The target is acylphosphatase from Drosophilinae.

Target sequence: MMQPAEQIFSCGFELFGRVQGVCLRKQTRDLATMNQVRGWVMNTDEGTVKGQLEGTLPKVNVLKFWLLNIGSPRSIIERAEFTPTKEITSHNFSRFSIRYHNVAATKKAI

Starting binder sequence: MSDAEFLKLAKEVISKLPDKVGGEGLSKEEKKVFVNAVKVLVRQGQQERGKKYLEKIVKEFSQ

All structures and all effects of mutation described here are computed predictions, and none has been measured.

## Trial 1: Position 29

The first mutation is Glu29 to Tyr, in the binder's second helix, where the glutamate forms a salt bridge with target Lys59. In the presence of the tyrosine, predicted binding appears diminished, so the starting sequence remains the working design. The variant cannot be placed reliably on the target, which leaves loss of the charge pair a plausible but unconfirmed cause.

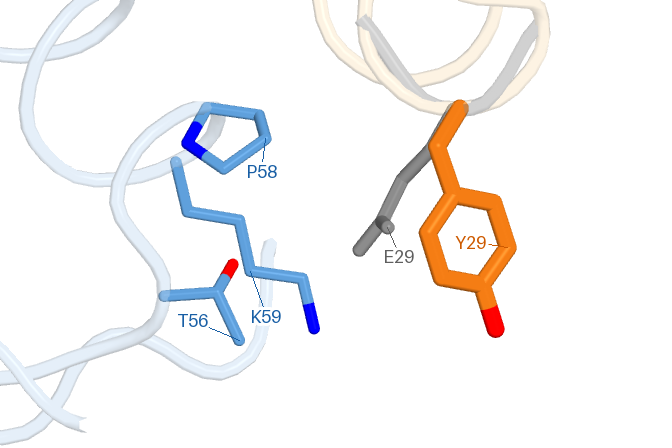
Glu29 to Tyr, overlaid on the starting pose, with the old side chain gray, the new one orange, and target Thr56, Pro58 and Lys59 blue. Each close-up shows one of several predicted models, with close polar atoms joined by dashes; some don't hold up in repeat predictions, and the text doesn't count them.

## Trial 2: Positions 32 and 53

Lys32 to Arg, in helix 2, comes with Tyr53 to Ala, in helix 3. The lysine has no settled contact, while the tyrosine lies against target Phe65, Trp66 and Ile70. The predicted outcome is a gain of affinity, and both mutations are carried forward.

Ala53 still touches target Trp66 and Ile70, binder Leu41 shifts from Ile70 to Trp66, and binder Glu29 gives up its salt bridge. A smaller side chain may let the helices settle better on this hydrophobic patch, though the two mutations cannot be separated here.

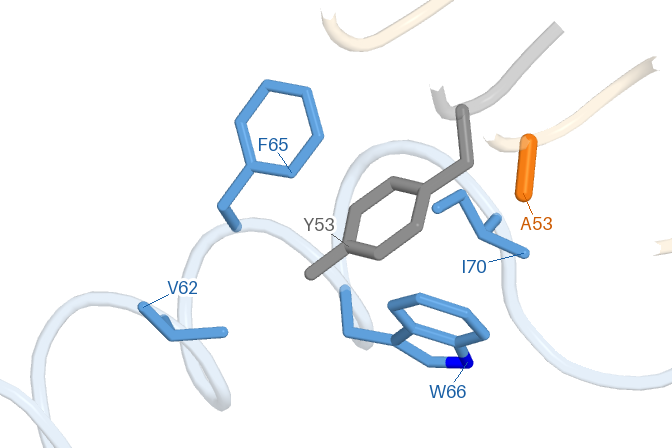
Tyr53 to Ala beside target Val62, Phe65, Trp66 and Ile70.

## Trial 3: Position 49

Arg49 to Gln changes a helix 3 residue that rests on target Pro73 and hydrogen-bonds to the backbone of target Ile70. The binder is now predicted to bind much more readily, and Gln49 joins the working design.

The glutamine keeps the proline contact without the hydrogen bond, and binder Phe34 now reaches target Trp66. Perhaps a shorter, neutral, polar side chain suits this spot and lets the aromatic residues meet.

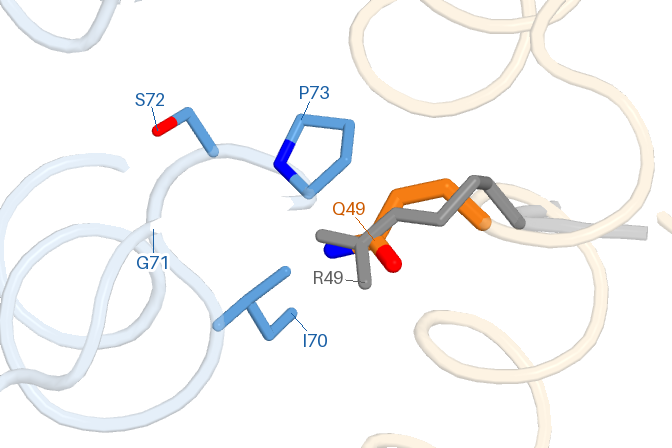
Arg49 to Gln beside target Ile70, Gly71, Ser72 and Pro73.

## Trial 4: Positions 43, 49 and 52

This trial combines Arg43 to Ala in helix 2 with Gln49 to Arg and Lys52 to Arg in helix 3. Arg43 touches target Met34, Gln49 touches target Pro73, and Lys52 has no regular partner. With all three present, modelled binding appears sharply diminished, and the set is dropped.

Ala43 loses the methionine, and Arg49 gains a hydrogen bond to the backbone of target Gly71. Binder Phe34 and Val40 part from target Trp66 and Leu31, respectively. Reversing the previous trial probably explains some of the loss, although shortening residue 43 may contribute.

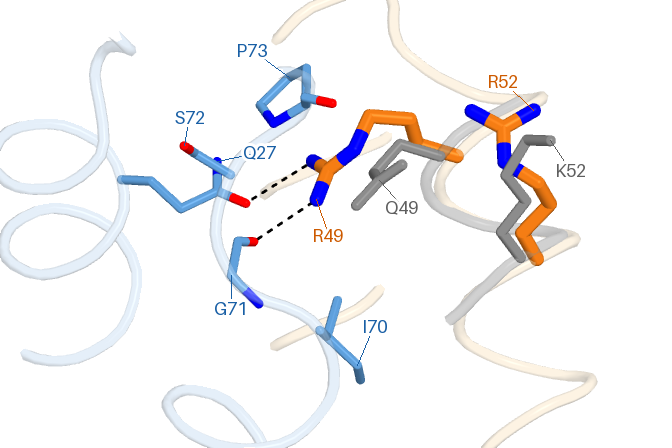
Gln49 to Arg and Lys52 to Arg, with target Gln27 and Ile70 through Pro73.

## Trial 5: Positions 40, 49 and 60

The mutations are Val40 to Ala, Gln49 to Leu and Glu60 to Asn. Val40, in helix 2, sits against target Asp30, Leu31 and Met34, while Gln49 meets target Pro73 and Glu60, late in helix 3, meets target Phe65. The prediction is a loss of affinity, so none is kept.

Ala40 retains only the methionine, Leu49 spreads over target Ile70, Ser72 and Pro73, and Asn60 stays on the phenylalanine. Thinner packing at position 40 may outweigh the leucine's added contacts, but no single mutation can be blamed.

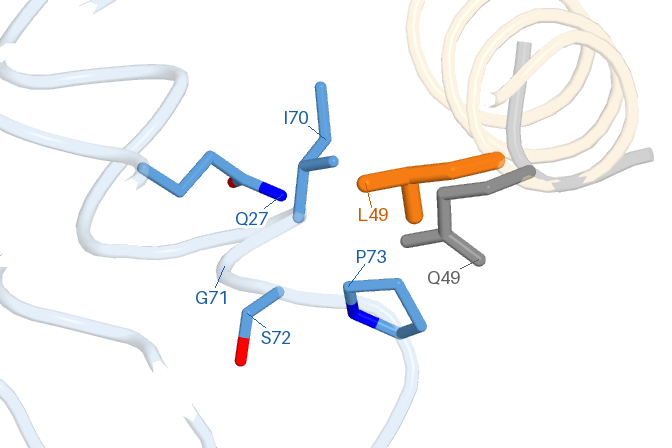
Gln49 to Leu, with target Gln27 and Ile70 through Pro73.

## Trial 6: Position 44

Gln44 to His alters the end of helix 2, where the glutamine hydrogen-bonds to target Asp30. The binder is expected to bind less readily, and the working design stands.

His44 keeps that bond and adds contact with target Gln27, but binder Phe34 loses target Trp66. The rigid ring may nudge the helix enough to disturb packing further along.

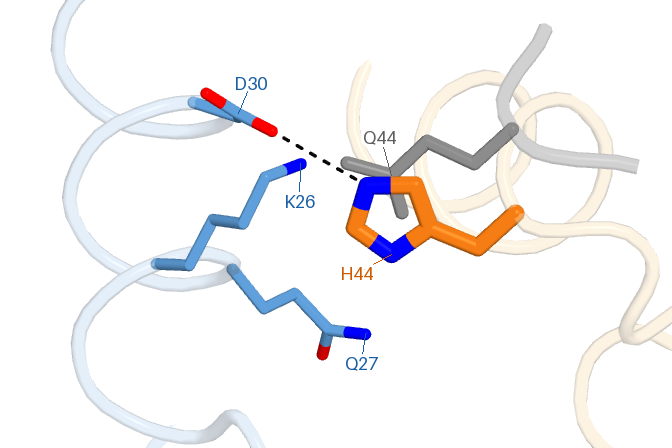
Gln44 to His near target Lys26, Gln27 and Asp30.

## Trial 7: Position 43

Arg43 to Pro replaces a helix 2 residue that leans on target Met34. In the presence of proline, computed binding appears greatly diminished, so the arginine stays.

The methionine contact goes, as do the links from binder Gln44 to target Asp30 and from binder Phe34 to target Trp66. Proline lacks the backbone amide hydrogen that a helix relies on, so it probably distorts this stretch.

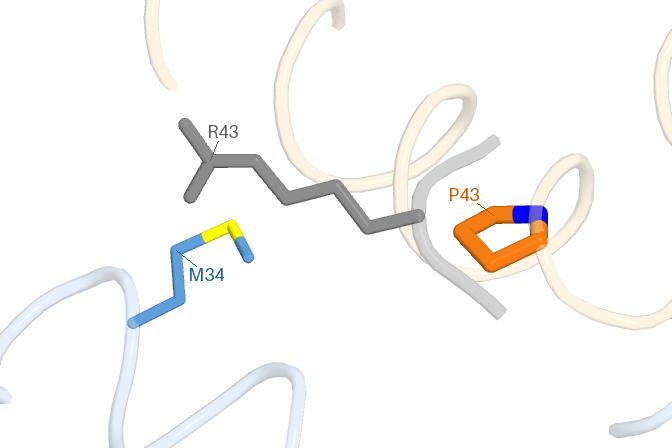
Arg43 to Pro next to target Met34.

## Trial 8: Position 53

Ala53 to Phe puts an aromatic ring where the alanine touches target Trp66 and Ile70. A loss of affinity is predicted, and Ala53 remains.

The ring adds target Phe65 to its contacts, yet binder Phe34 loses target Trp66 and binder Glu30 loses target Val62. Together with trial 2, this suggests that a large ring here gets in the way of helix 2 seating on the target.

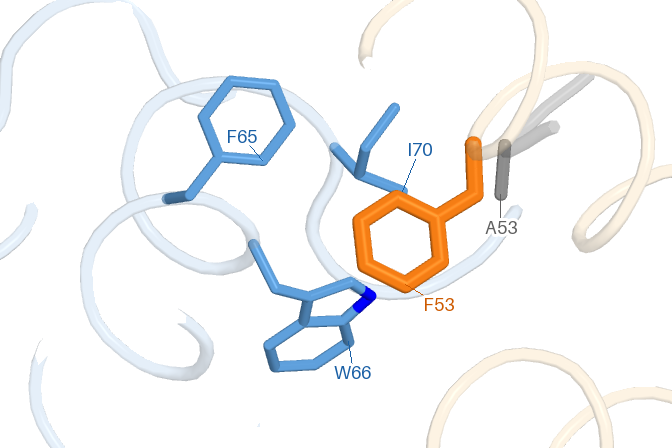
Ala53 to Phe with target Phe65, Trp66 and Ile70.

## Trial 9: Position 60

Glu60 to Ala shortens a helix 3 side chain lying against target Phe65. The binder is now predicted to bind more readily, and the working design takes on Ala60.

The alanine preserves that contact, and binder Lys56 picks up target Ile70. A methyl group is probably a better neighbour for the aromatic ring than a carboxylate, which prefers to stay hydrated.

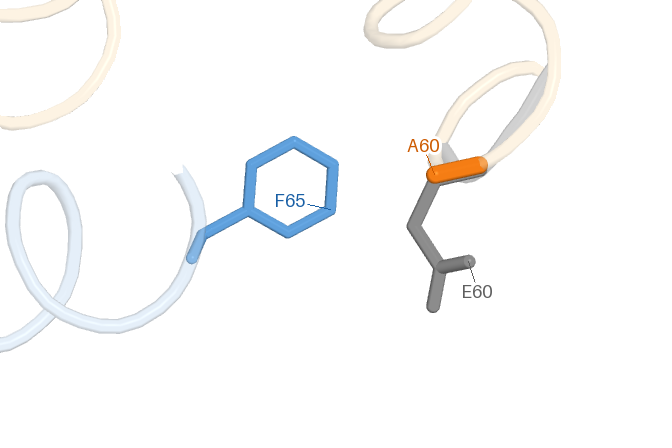
Glu60 to Ala beside target Phe65.

## Trial 10: Positions 15, 44 and 49

Here Ser15 to Ala accompanies Gln44 to His and Gln49 to Arg. Ser15, in helix 1, is off the interface, Gln44 bonds to target Asp30, and Gln49 rests on target Pro73. With these mutations, predicted binding appears much weaker, and all are discarded.

His44 holds the aspartate and Arg49 bonds to the backbone of target Ile70, but binder Phe34 loses target Trp66 and binder Lys56 loses Ile70. His44 and Arg49 have each fared worse than glutamine in single comparisons, making them the likely causes.

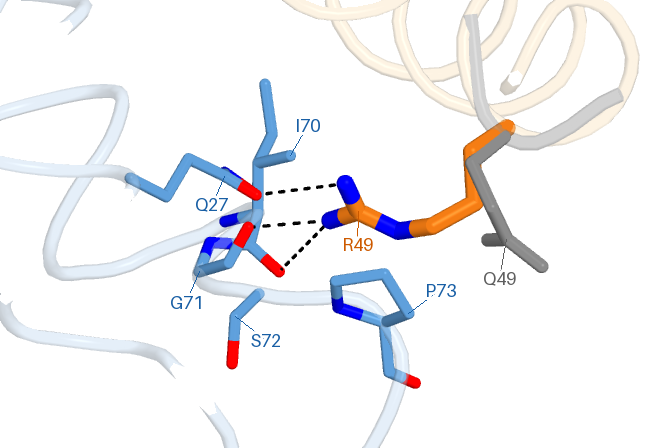
Gln49 to Arg, with target Gln27 and Ile70 through Pro73.

## Trial 11: Position 46

Gln46 to Glu adds a charge in the loop between helices 2 and 3, where the glutamine only grazes target Pro73. The predicted outcome is essentially no change in affinity, and Gln46 is retained.

Glu46 sits more fully against the proline, which binder Leu41 also reaches. These extra contacts at the rim seem to bring little net benefit.

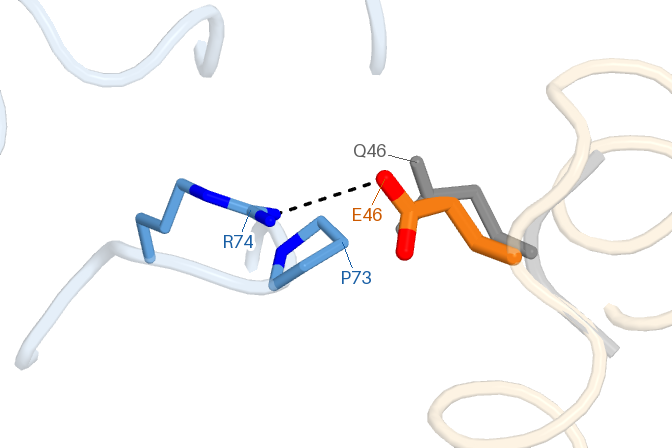
Gln46 to Glu near target Pro73 and Arg74.

## Trial 12: Positions 38, 44 and 52

Val38 to Ile, Gln44 to Asn and Lys52 to Arg are made together. Val38, in helix 2, just brushes target Trp66, Gln44 bonds to target Asp30, and Lys52 makes no lasting contact. The modelled binder now binds more readily, and all three enter the working design.

Asn44 maintains the hydrogen bond, while neither Ile38 nor Arg52 consistently meets the target. The contacts do not explain the gain. A shorter amide might be easier to hold in place, or the binder's own packing might improve.

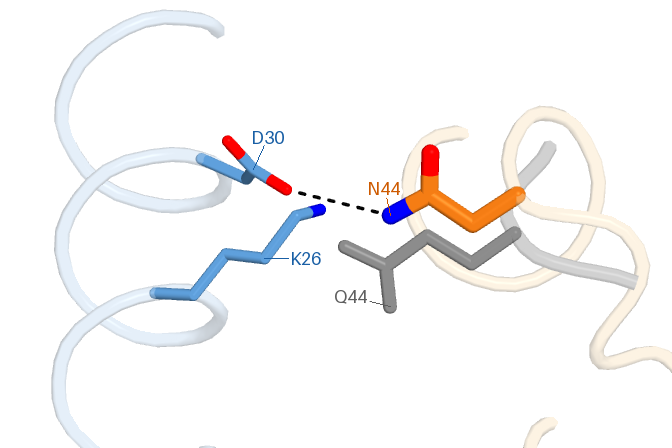
Gln44 to Asn with target Lys26 and Asp30.

## Trial 13: Position 7

Leu7 to Ile changes a helix 1 residue with no stable target contact. In its presence, predicted binding appears unaffected, and Leu7 stays. The isoleucine is likewise off the interface, which probably explains the indifference.

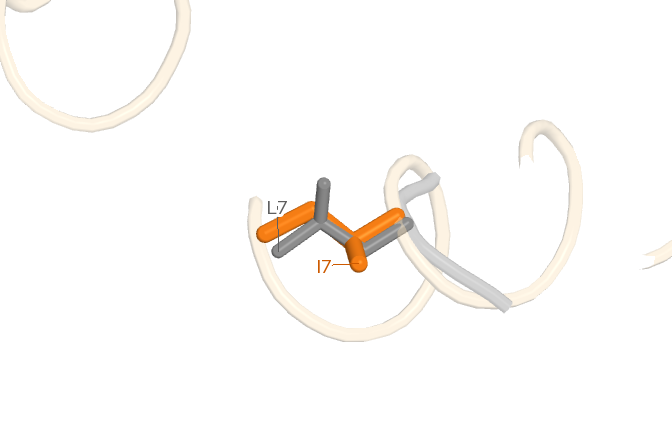
Leu7 to Ile, with no target residue near enough to show.

## Trial 14: Position 29

Glu29 to Asp shortens an acidic side chain that by now lies against target Pro58. No real change in affinity is predicted, so the working design keeps Glu29. Aspartate offers the same contact and charge, suggesting that exact reach matters little here.

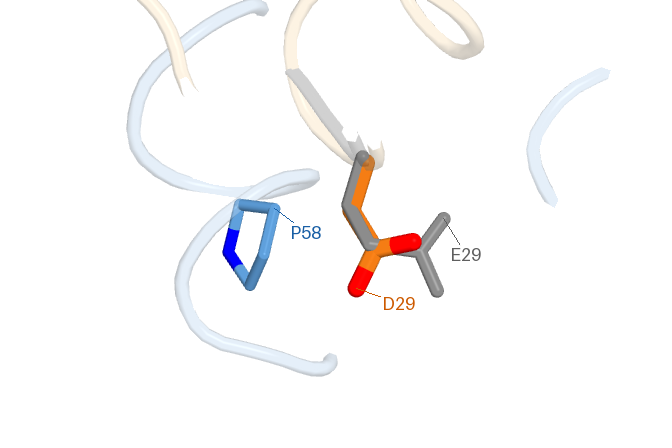
Glu29 to Asp beside target Pro58.

## Trial 15: Position 36

Asn36 to Trp falls in the middle of helix 2, where the asparagine touches target Met34 and hydrogen-bonds to target Asn35. The binder is expected to bind far less readily, and the mutation is rejected.

Trp36 only skims those two residues. Binder Val33 also loses target Asn35, and binder Val40 and Asn44 both lose target Asp30. The indole seems too bulky for this close approach and may push the helix away.

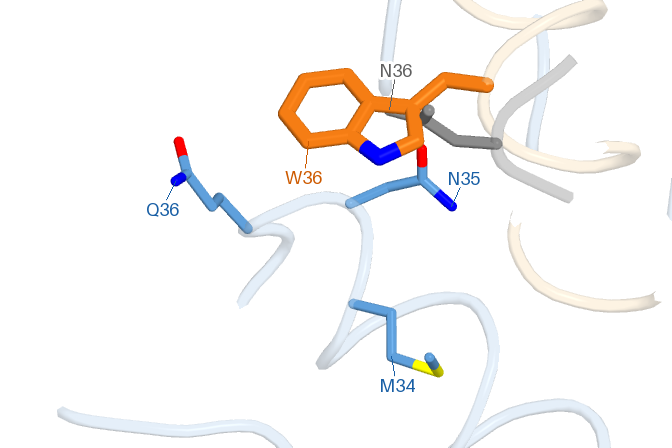
Asn36 to Trp with target Met34, Asn35 and Gln36.

## Trial 16: Positions 33, 56 and 61

Val33 to Ile in helix 2 is joined by Lys56 to Arg and Phe61 to Tyr in helix 3. Val33 nestles among target Asn35, Lys59 and Val62, Lys56 touches target Ile70, and Phe61 meets target Phe65. With this trio, computed binding appears diminished, and the working design is unchanged.

The old contacts survive, Ile33 adds target Pro58, and Arg56 bonds to the backbone of target Asn69. The contacts therefore offer no explanation, though each replacement is larger and crowding is possible.

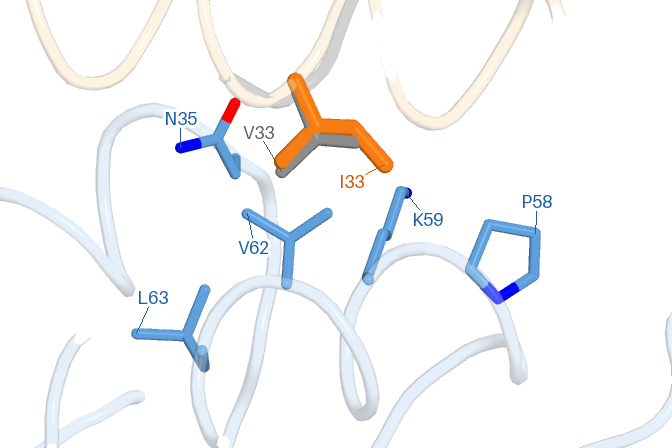
Val33 to Ile among target Asn35, Pro58, Lys59, Val62 and Leu63.

## Trial 17: Position 16

Lys16 to Ser removes a helix 1 charge that has no persistent partner on the target. Predicted affinity is about the same, and Lys16 is kept. Serine finds no partner either, consistent with helix 1 lying outside the interface.

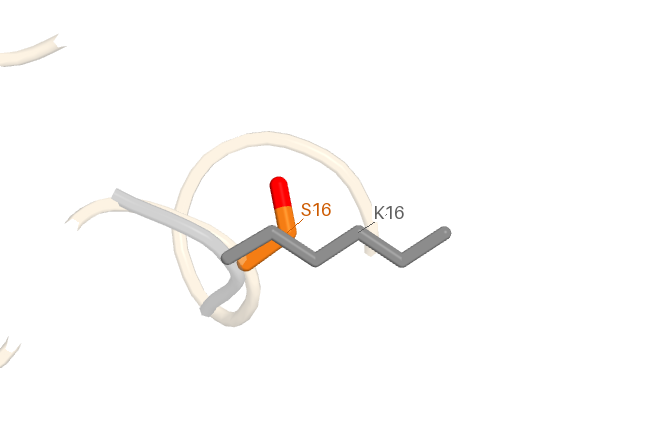
Lys16 to Ser, with no target residue in range.

## Trial 18: Positions 30, 56 and 61

The mutations are Glu30 to Met, Lys56 to Leu and Phe61 to Leu. Glu30, early in helix 2, lies against target Pro58 and Val62 and hydrogen-bonds to target Asn61. Binder Lys56 and Phe61 touch target Ile70 and Phe65, respectively. The binder is predicted to bind much less readily, so none is adopted.

All three replacements keep their packing partners, but Met30 lacks the hydrogen bond. That loss may matter, as may giving up the aromatic ring at binder position 61, and this trial cannot apportion the effect.

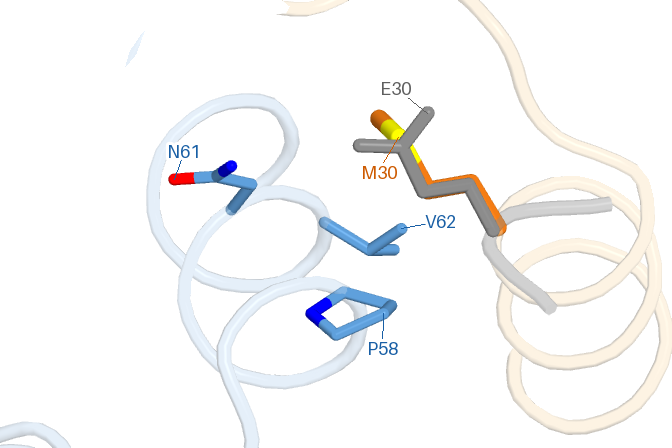
Glu30 to Met with target Pro58, Asn61 and Val62.

## The final design and what the target favors

The best design overall is the one reached in trial 12: MSDAEFLKLAKEVISKLPDKVGGEGLSKEEKRVFVNAIKVLVRNGQQEQGKRALEKIVKAFSQ

It carries Lys32 to Arg, Val38 to Ile, Gln44 to Asn, Arg49 to Gln, Lys52 to Arg, Tyr53 to Ala and Glu60 to Ala. Its interface is confidently modelled, and its predicted binding is far better than that of the starting binder.

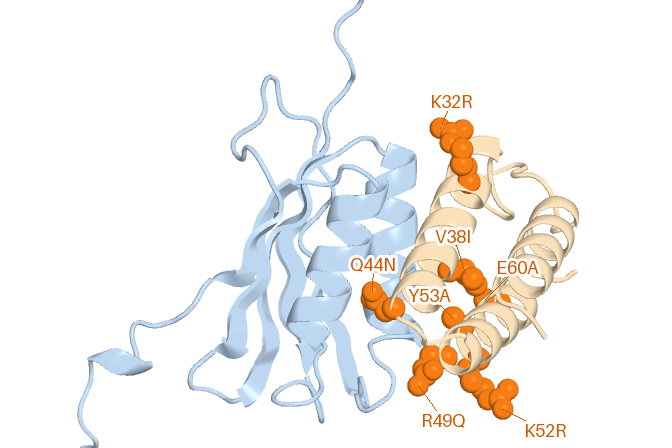
The whole final complex, with the target pale blue, the binder pale orange, and side chains that differ from the start as orange spheres.

The predictions favor a binder whose second and third helices cover the target's hydrophobic Leu31, Met34, Val62, Phe65, Trp66 and Ile70. Binder Val33, Phe34, Ala37, Val40, Leu41, Ile57 and Phe61 supply much of the nonpolar surface, helped by the long side chains of Arg43 and Lys56. The meeting of binder Phe34 with target Trp66 is worth watching, since it appears with a large predicted gain and vanishes in several losses.

Beside this core, modest side chains are favored: alanine at binder positions 53 and 60, and neutral glutamine at 49, against target Pro73. The best design also keeps three polar anchors, with binder Glu30, Asn36 and Asn44 hydrogen-bonding to target Asn61, Asn35 and Asp30, respectively.

On the binder, the predictions argue against large aromatics at 29, 36 and 53, proline at 43, histidine at 44 and arginine at 49. The single mutations in helix 1 and at loop position 46 make little difference. Extra contacts from one larger residue often come at the expense of others, so the favored side chain is generally one that lets the rest of the interface stay seated.